Mutations in a minibinder designed against a Flavobacterium RelE/ParE family toxin

The target was a type II toxin-antitoxin system RelE/ParE family toxin from an unclassified Flavobacterium.

Target sequence: MNYSLKILAVSKQDIKEIALWYGGKQSNLEKKFINAVKKEVSIIHKNPFLYQIRYDDVRIAFTATFPYSIHFTIYQTTIVIKAVYHTSRNSKIWVNQD

Starting binder sequence: NPDLRLHPGYPLLERMRKGFAEFAKDQRKEIREVADEKKRAEDREFFAGMVREHRKLLRPVLRRIRQ

Co-folded model of the target and the binder:
């Protein structure tokens, strides 16, 4: 099944703001954060049903190297990236990622 | 022992461990090359925080595999 991928404008902005925050700590981290998000989005795109629904219709993936969760839905044939959050903000969601 | 590589959570665990190991190697090299001693110390402390956060991120994955 081929799914299209959409990243909401608010999610793109959140990714940018987090990346700039990391870049402010160490300049090389901006790009590394963006690449970590891109890698996980690519995995979601290839196999979105690998991730179980955690709340409402939202599934959660984790970036491998940074403590951030990617919240997405599958709507018809489209994967929609809705949010990117630091895992500490969503501890209940983090526990449910089992 | 049953091969942990067959557990459904193992691909995520491996990706997280390997990905962070590569990241950490690069980070240690870049921090070591920072000329200003105060900045280098600050970068080391921030990196130590990242290591701690990565371990917290791994904990639920490990728990899942054991169950």
């Amino acid at each position: 099944m081929n799914y299209s991928l959409k990243i909401l404008a608010v999610s793109k902005q959140d990714i940018k703001e987090i990346a700039l925050w990391y870049g402010g700590k160490q300049s090389n981290l901006e790009k590394k954060f963006i690449n970590a998000v891109k890698k996980e989005v690519s995995i979601i795109h290839k196999n979105p049903f690998l991730y179980q629904i955690r709340y409402d219709d939202v599934r959660i993936a984790f970036t491998a190297t940074f403590p951030y969760s990617i919240h997405f839905t599958i709507y018809q044939t489209t994967i929609v990236i809705k949010a990117v959050y630091h895992t500490s903000r969503n501890s209940k969601i983090w526990v449910n990622q089992d | 022992n049953p091969d942990l590589r067959l557990h459904p959570g193992y691909p995520l665990l491996e990706r997280m461990r390997k990905g962070f190991a590569e990241f950490a190697k690069d980070q240690r090299k870049e921090i070591r090359e920072v000329a200003d001693e105060k900045k280098r110390a600050e970068d080391r402390e921030f990196f130590a925080g990242m290591v701690r956060e990565h371990r917290k991120l791994l904990r639920p994955v490990l728990r899942r595999i054991r169950q």

Binding was never measured; all structures and effects described here were computed predictions.

1. The first design carried I65L and showed no predicted change from the starting binder, which remained the reference. Neither isoleucine nor leucine at this position in the binder's second helix kept a persistent contact with the target.

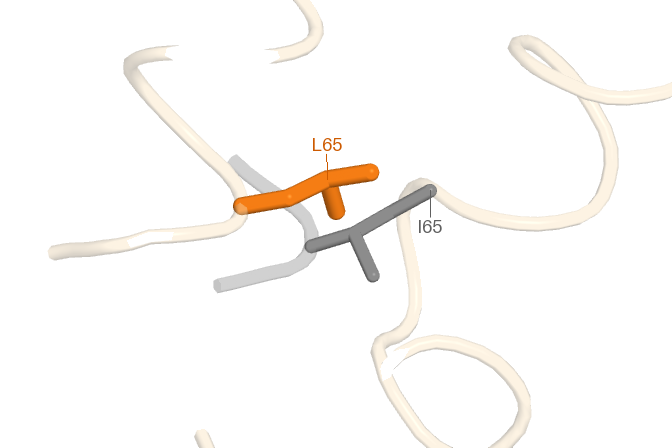
Close-up of I65L, with no target residue near enough to draw; close-ups show the old side chain in gray, the new one in orange and target residues in blue. Here and below, any dashes link polar atoms that lie close in one sampled model; the text follows the consensus of the predictions, so the two can differ.

2. V61F, also in the second helix, gave a predicted gain. Valine had made no lasting contact, whereas phenylalanine packed against the target's Phe62 and Trp94. The larger ring probably reached an aromatic surface that valine was too short to cover. This design became the reference.

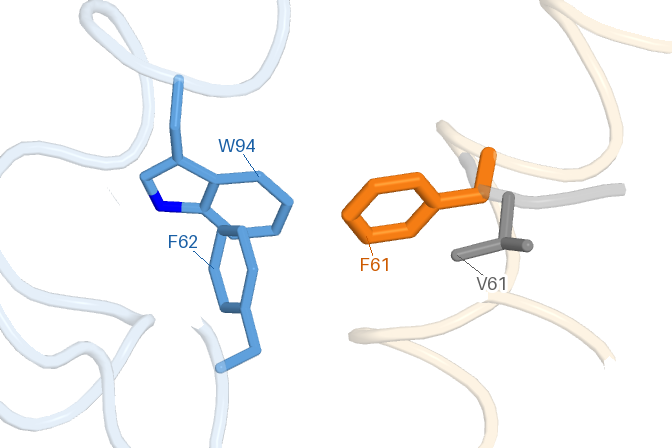
V61F with target residues Phe62 and Trp94.

3. Combining F20Y and M50Q produced a large predicted loss, and both were discarded. In the first helix, Tyr20 still lay against the target's Thr65, as phenylalanine had. In the second, Met50 had packed on the target's Phe66, but glutamine only grazed target Tyr22. Binder Arg64 also lost its hold on target Asp98. Either added polar group could have been costly in a packed interface, and their effects could not be separated.

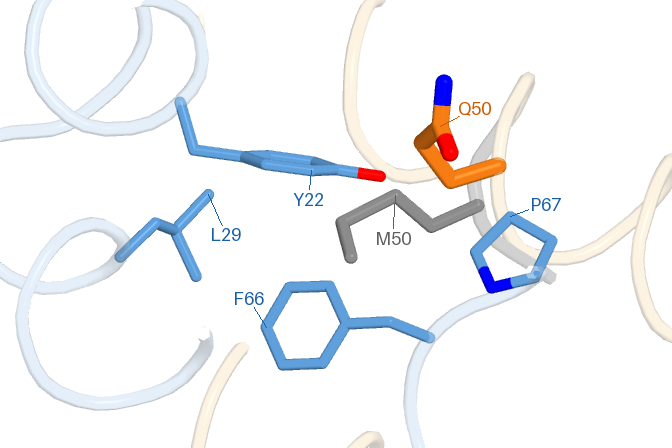
M50Q with target residues Tyr22, Leu29, Phe66 and Pro67.

4. A predicted gain followed L57M, which entered the reference. Like leucine, methionine packed from the second helix against the target's Phe62, Pro67 and Thr87, but it exchanged target Trp94 for Phe66. Binder Met16 and His54 gained contacts with the target's Ala64–Thr65 loop segment, while binder Arg64 left target Asp98. The flexible, unbranched side chain may have let this particular binder settle closer to the loop.

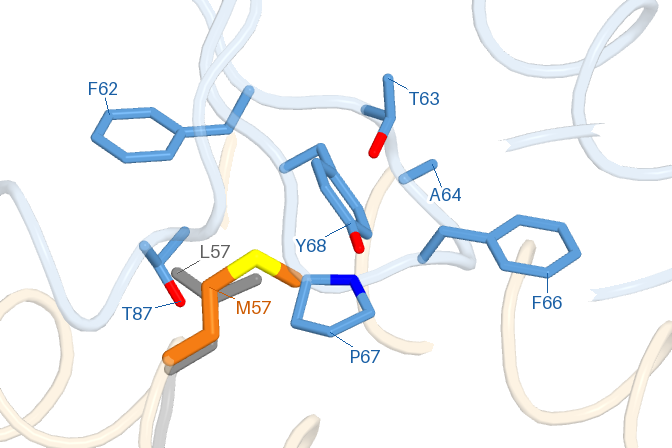
L57M with target residues including Phe62, Phe66, Pro67 and Thr87.

5. F20L together with E53R led to a large predicted loss and was not retained. In the reference, binder Phe20 and Glu53 had rested on the target's Thr65 and Pro67, respectively. The mutant could not be placed on the target with confidence, so no new contacts could be read and neither mutation could be singled out.

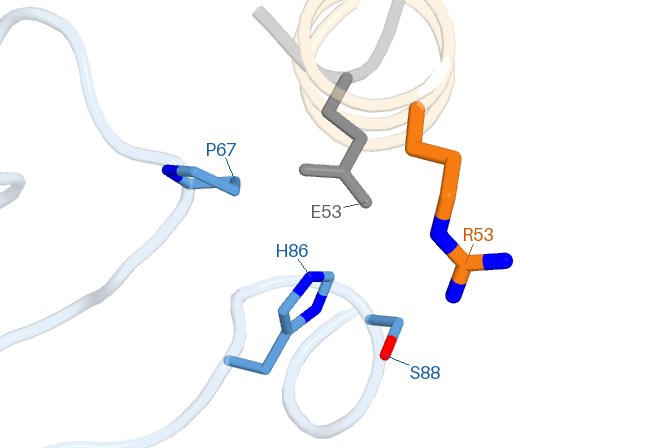
E53R with target residues Pro67, His86 and Ser88.

6. The design with L12Q and P60E registered a predicted gain and became the reference. In the first helix, Leu12 had lacked a stable contact; glutamine packed on the target's Phe62 and hydrogen-bonded to its backbone and to target Glu40. In the second helix, glutamate gave up the contact of Pro60 with target Trp94, which binder Arg64 now touched. The binder's contacts with target Ala64 through Met16 and His54 disappeared. The new hydrogen bonds or the removal of a proline from a helix could each have helped.

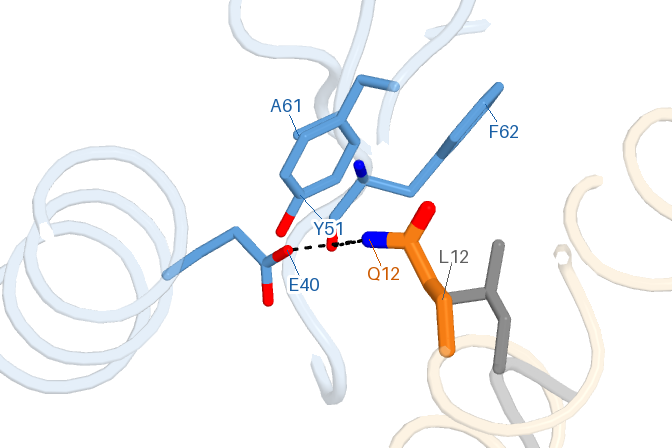
L12Q with target residues Glu40, Tyr51, Ala61 and Phe62.

7. M16A and Q27V, both in the first helix, brought a large predicted loss and were dropped. Met16 had packed on the target's Phe62, whereas alanine touched target Ala64. Gln27 had hydrogen-bonded to the target's Gln26 and Lys32; valine, with no polar side-chain group, merely leaned on Lys32. Reduced packing, lost hydrogen bonds and valine's poor fit in helices were all plausible causes.

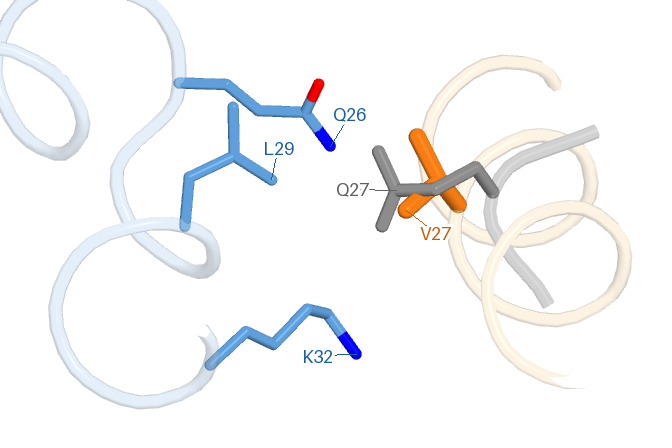
Q27V with target residues Gln26, Leu29 and Lys32.

8. D43N made no appreciable predicted difference, and the reference stood. Asparagine packed from the second helix against the target's Gln26 just as aspartate had, suggesting that the negative charge was dispensable.

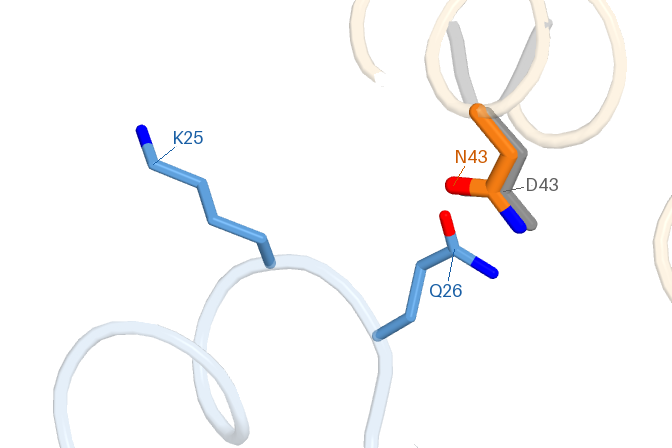
D43N with target residues Lys25 and Gln26.

9. With F46Q, the prediction was a loss. From the second helix, Phe46 had covered the target's Trp21, Tyr22, Lys25 and Leu29, and glutamine kept only Lys25. Binder Met50 picked up target Leu29, but a polar side chain was apparently a poor substitute for a ring on this largely hydrophobic patch. Phe46 was kept.

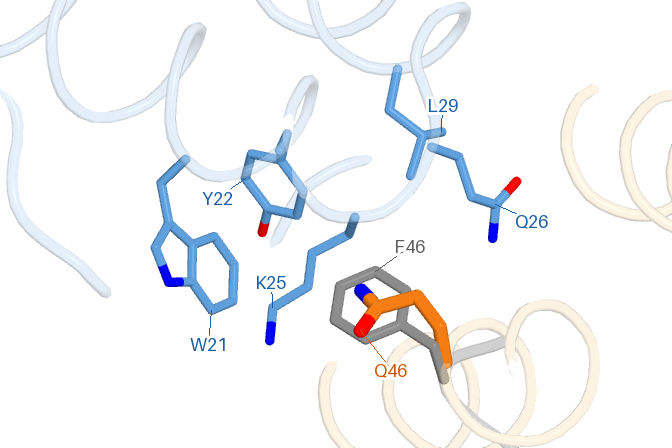
F46Q with target residues Trp21, Tyr22, Lys25, Gln26 and Leu29.

10. Pairing F20L with F61Y resulted in a large predicted loss, leaving the reference unchanged. Leu20 only brushed the target's Ala64 and Thr65, where phenylalanine had packed firmly on Thr65. Tyr61 preserved the contact with target Phe62 and added Trp94. The weakened packing made F20L, also present in design 5, the likelier cause, although it was not tested alone.

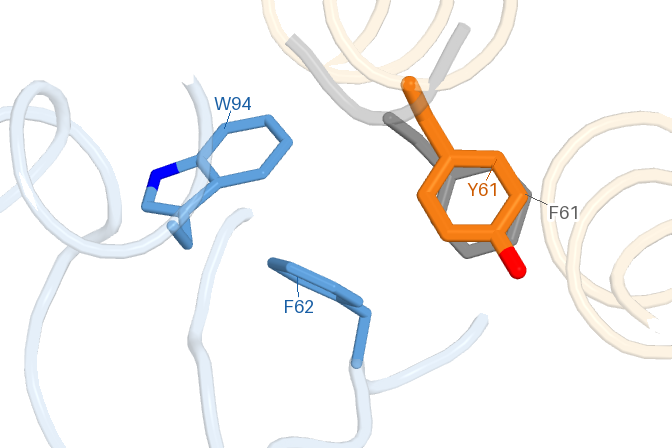
F61Y with target residues Phe62 and Trp94.

11. The reversion M57L was predicted to be about neutral, and methionine stayed. Both side chains packed on the target's Pro67 and Thr87, with leucine touching target Trp94 in place of Phe62. The advantage of methionine in design 4 therefore seemed to depend on the surrounding sequence, which now included Gln12 and Glu60.

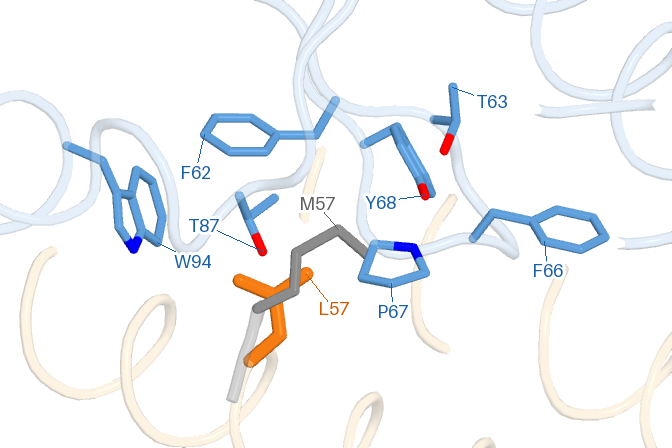
M57L with target residues including Phe62, Pro67, Thr87 and Trp94.

12. M50G incurred a predicted loss and was set aside. Methionine had packed against the target's Phe66, and glycine had no side chain to do so. Binder His54 regained contacts with target Ala64 and Thr65, without making up the difference. The loss of nonpolar packing would also fit design 3, and glycine may have loosened the helix as well.

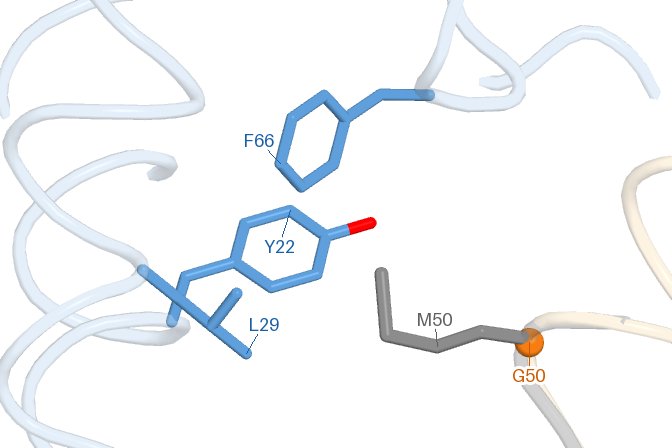
M50G with target residues Tyr22, Leu29 and Phe66.

13. The combination of I31L and M57A scored as a predicted loss, and neither was adopted. Ile31, in the first helix, had only skimmed the target's Gln26, and leucine made no lasting contact. Ala57 kept target Pro67 but no longer reached Phe62 or Thr87. Shortening residue 57 was the more probable cause, though the pair was not separated.

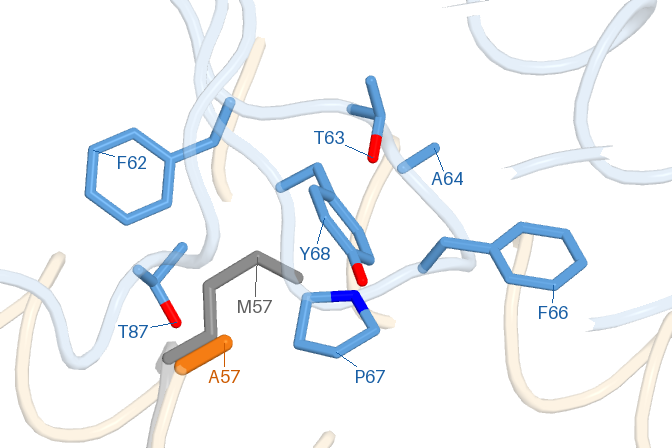
M57A with target residues including Phe62, Pro67 and Thr87.

14. Neither a gain nor a loss was predicted for E60S, so the reference kept Glu60. Serine touched the target's Trp94, whereas glutamate had made no consistent contact. That contact apparently counted for little.

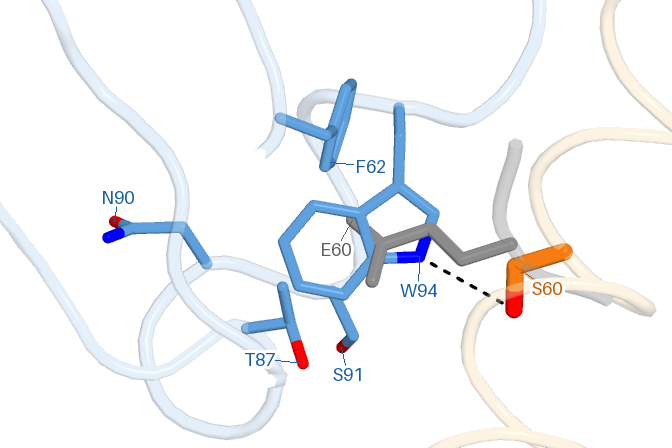
E60S with target residues including Phe62, Thr87 and Trp94.

15. F61Y combined with R64E yielded a predicted gain and established a new reference. Tyr61 packed on the target's Phe62 as phenylalanine had. Binder Arg64 had lain against the target's Arg54 and Trp94; glutamate kept Trp94 and formed a salt bridge with Arg54. Replacing like charges with an attractive pair was the likeliest explanation, although R64E was not isolated. The gain came despite the loss of binder Gln12's hydrogen bond to target Glu40 and binder Met16's packing on target Phe62. Tyr61 was tolerated here, adding to the suspicion of F20L in design 10.

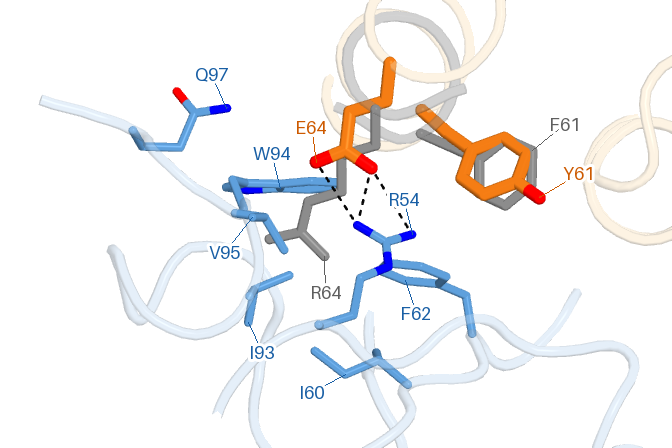
R64E and F61Y with target residues including Arg54, Phe62 and Trp94.

16. E30R, in the first helix, left the prediction essentially level and was not carried forward. Glu30 had hydrogen-bonded to the target's Asn28 and formed a salt bridge with target Lys32, while arginine only packed on Asn28. Binder Asp26 took over the salt bridge, which may have offset the charge reversal.

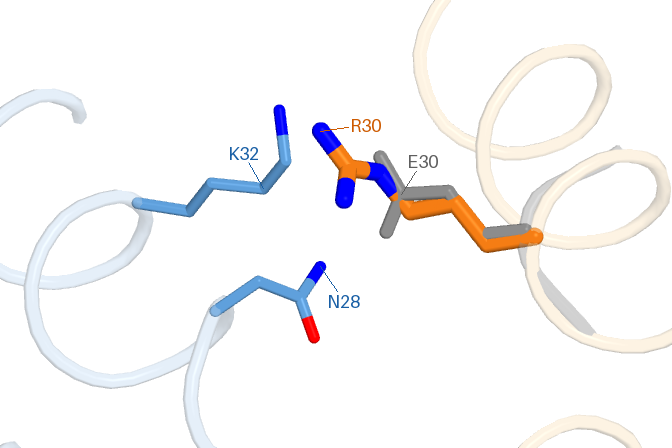
E30R with target residues Asn28 and Lys32.

17. The outcome for F23I was a predicted loss. From the first helix, Phe23 had spanned the target's Leu29, Lys32, Thr65 and Phe66, and isoleucine fell short of Leu29. Binder Gln27 and Glu30 lost their bonds to target Lys32, although binder Asp26 paired with it instead. The broad ring probably filled the space between the target's helix and loop better than a smaller, branched side chain. Phe23 remained.

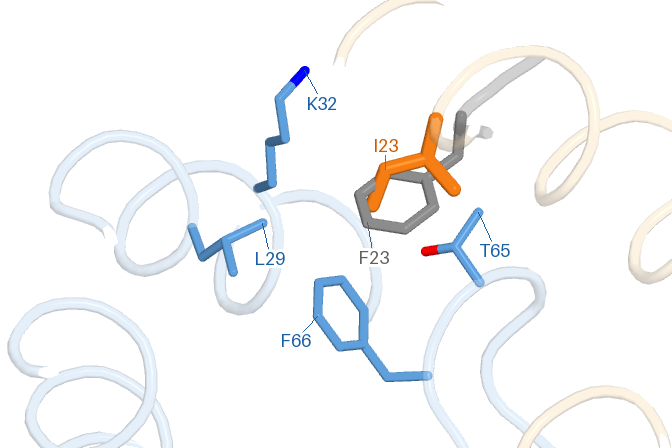
F23I with target residues Leu29, Lys32, Thr65 and Phe66.

18. E53S had no clear predicted effect, and the reference was retained. Serine preserved the packing on the target's Pro67 but lacked glutamate's hydrogen bond to target His86. That bond appeared dispensable, or was balanced by new packing elsewhere, such as binder Tyr61 on target Trp94.

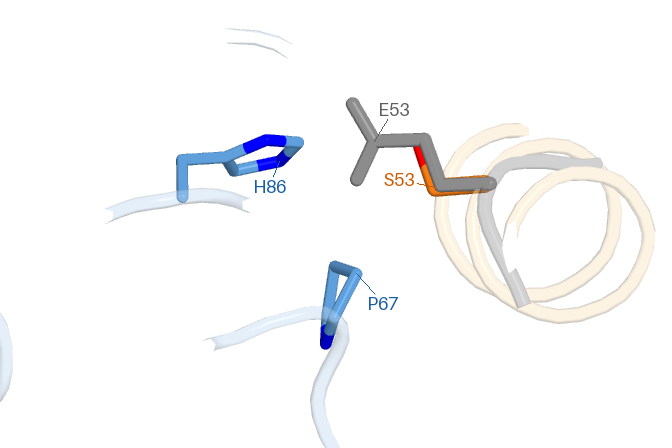
E53S with target residues Pro67 and His86.

19. Q27F with E53Q was predicted to perform about as well as the reference and did not replace it. Gln27 had hydrogen-bonded to the target's Gln26, Asn28 and Lys32, whereas phenylalanine packed on target Gln26 and Leu29. Gln53 stayed on target Pro67 without the bond to His86. Packing may have substituted for hydrogen bonding at position 27, so the loss of those bonds alone was unlikely to explain design 7.

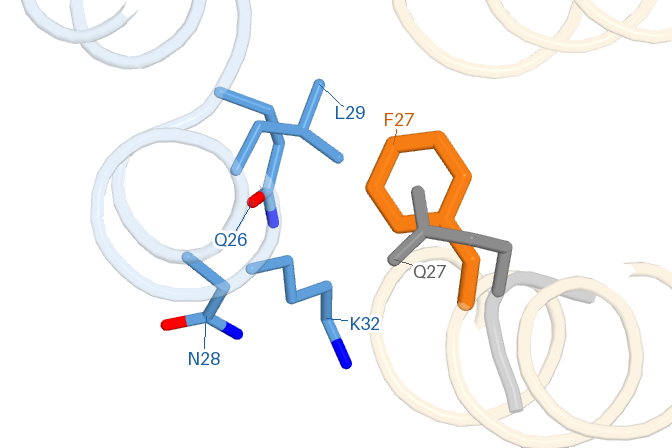
Q27F with target residues Gln26, Asn28, Leu29 and Lys32.

Design 15 was the best overall, with a confidently modelled interface and a large predicted gain over the starting binder. It differed from the start by L12Q, L57M, P60E, V61Y and R64E.

Final binder sequence: NPDLRLHPGYPQLERMRKGFAEFAKDQRKEIREVADEKKRAEDREFFAGMVREHRKMLREYLREIRQ

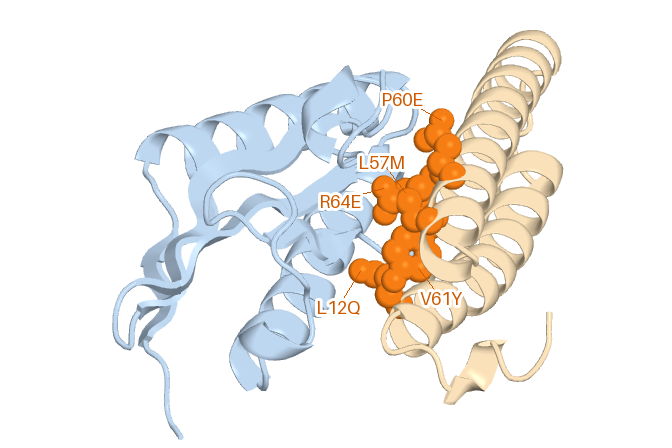
The final complex, with the target in pale blue, the binder in pale orange and the side chains that differ from the start as orange spheres.

For this target, the predictions favored large hydrophobic side chains at the center of the interface. Binder Phe23 and Phe46 covered the target surface around Trp21, Tyr22, Leu29 and Phe66, and Met50 added packing on Phe66; each lost ground when singly replaced by a smaller or polar residue. Binder position 57 suited methionine or leucine against target Pro67 and Thr87, and position 61 suited an aromatic ring against target Phe62. Phe20, on target Thr65, was best left alone: every design that changed it showed a large predicted loss, though always alongside another mutation.

Around this core, the predictions favored a glutamate at binder position 64 facing target Arg54, a glutamine at 12 bonding to the backbone of target Phe62, and a residue other than proline at 60, each supported by a paired mutation. Binder Arg15 formed a salt bridge with target Glu40, and binder Lys39 bonded to the backbone of target Lys25, but neither was varied. Binder positions 27, 30, 43, 53 and 65 accepted some substitutions with little predicted effect, although designs containing Val27 or Arg53 fared badly. The main thing to avoid was shrinking the core side chains or making them polar.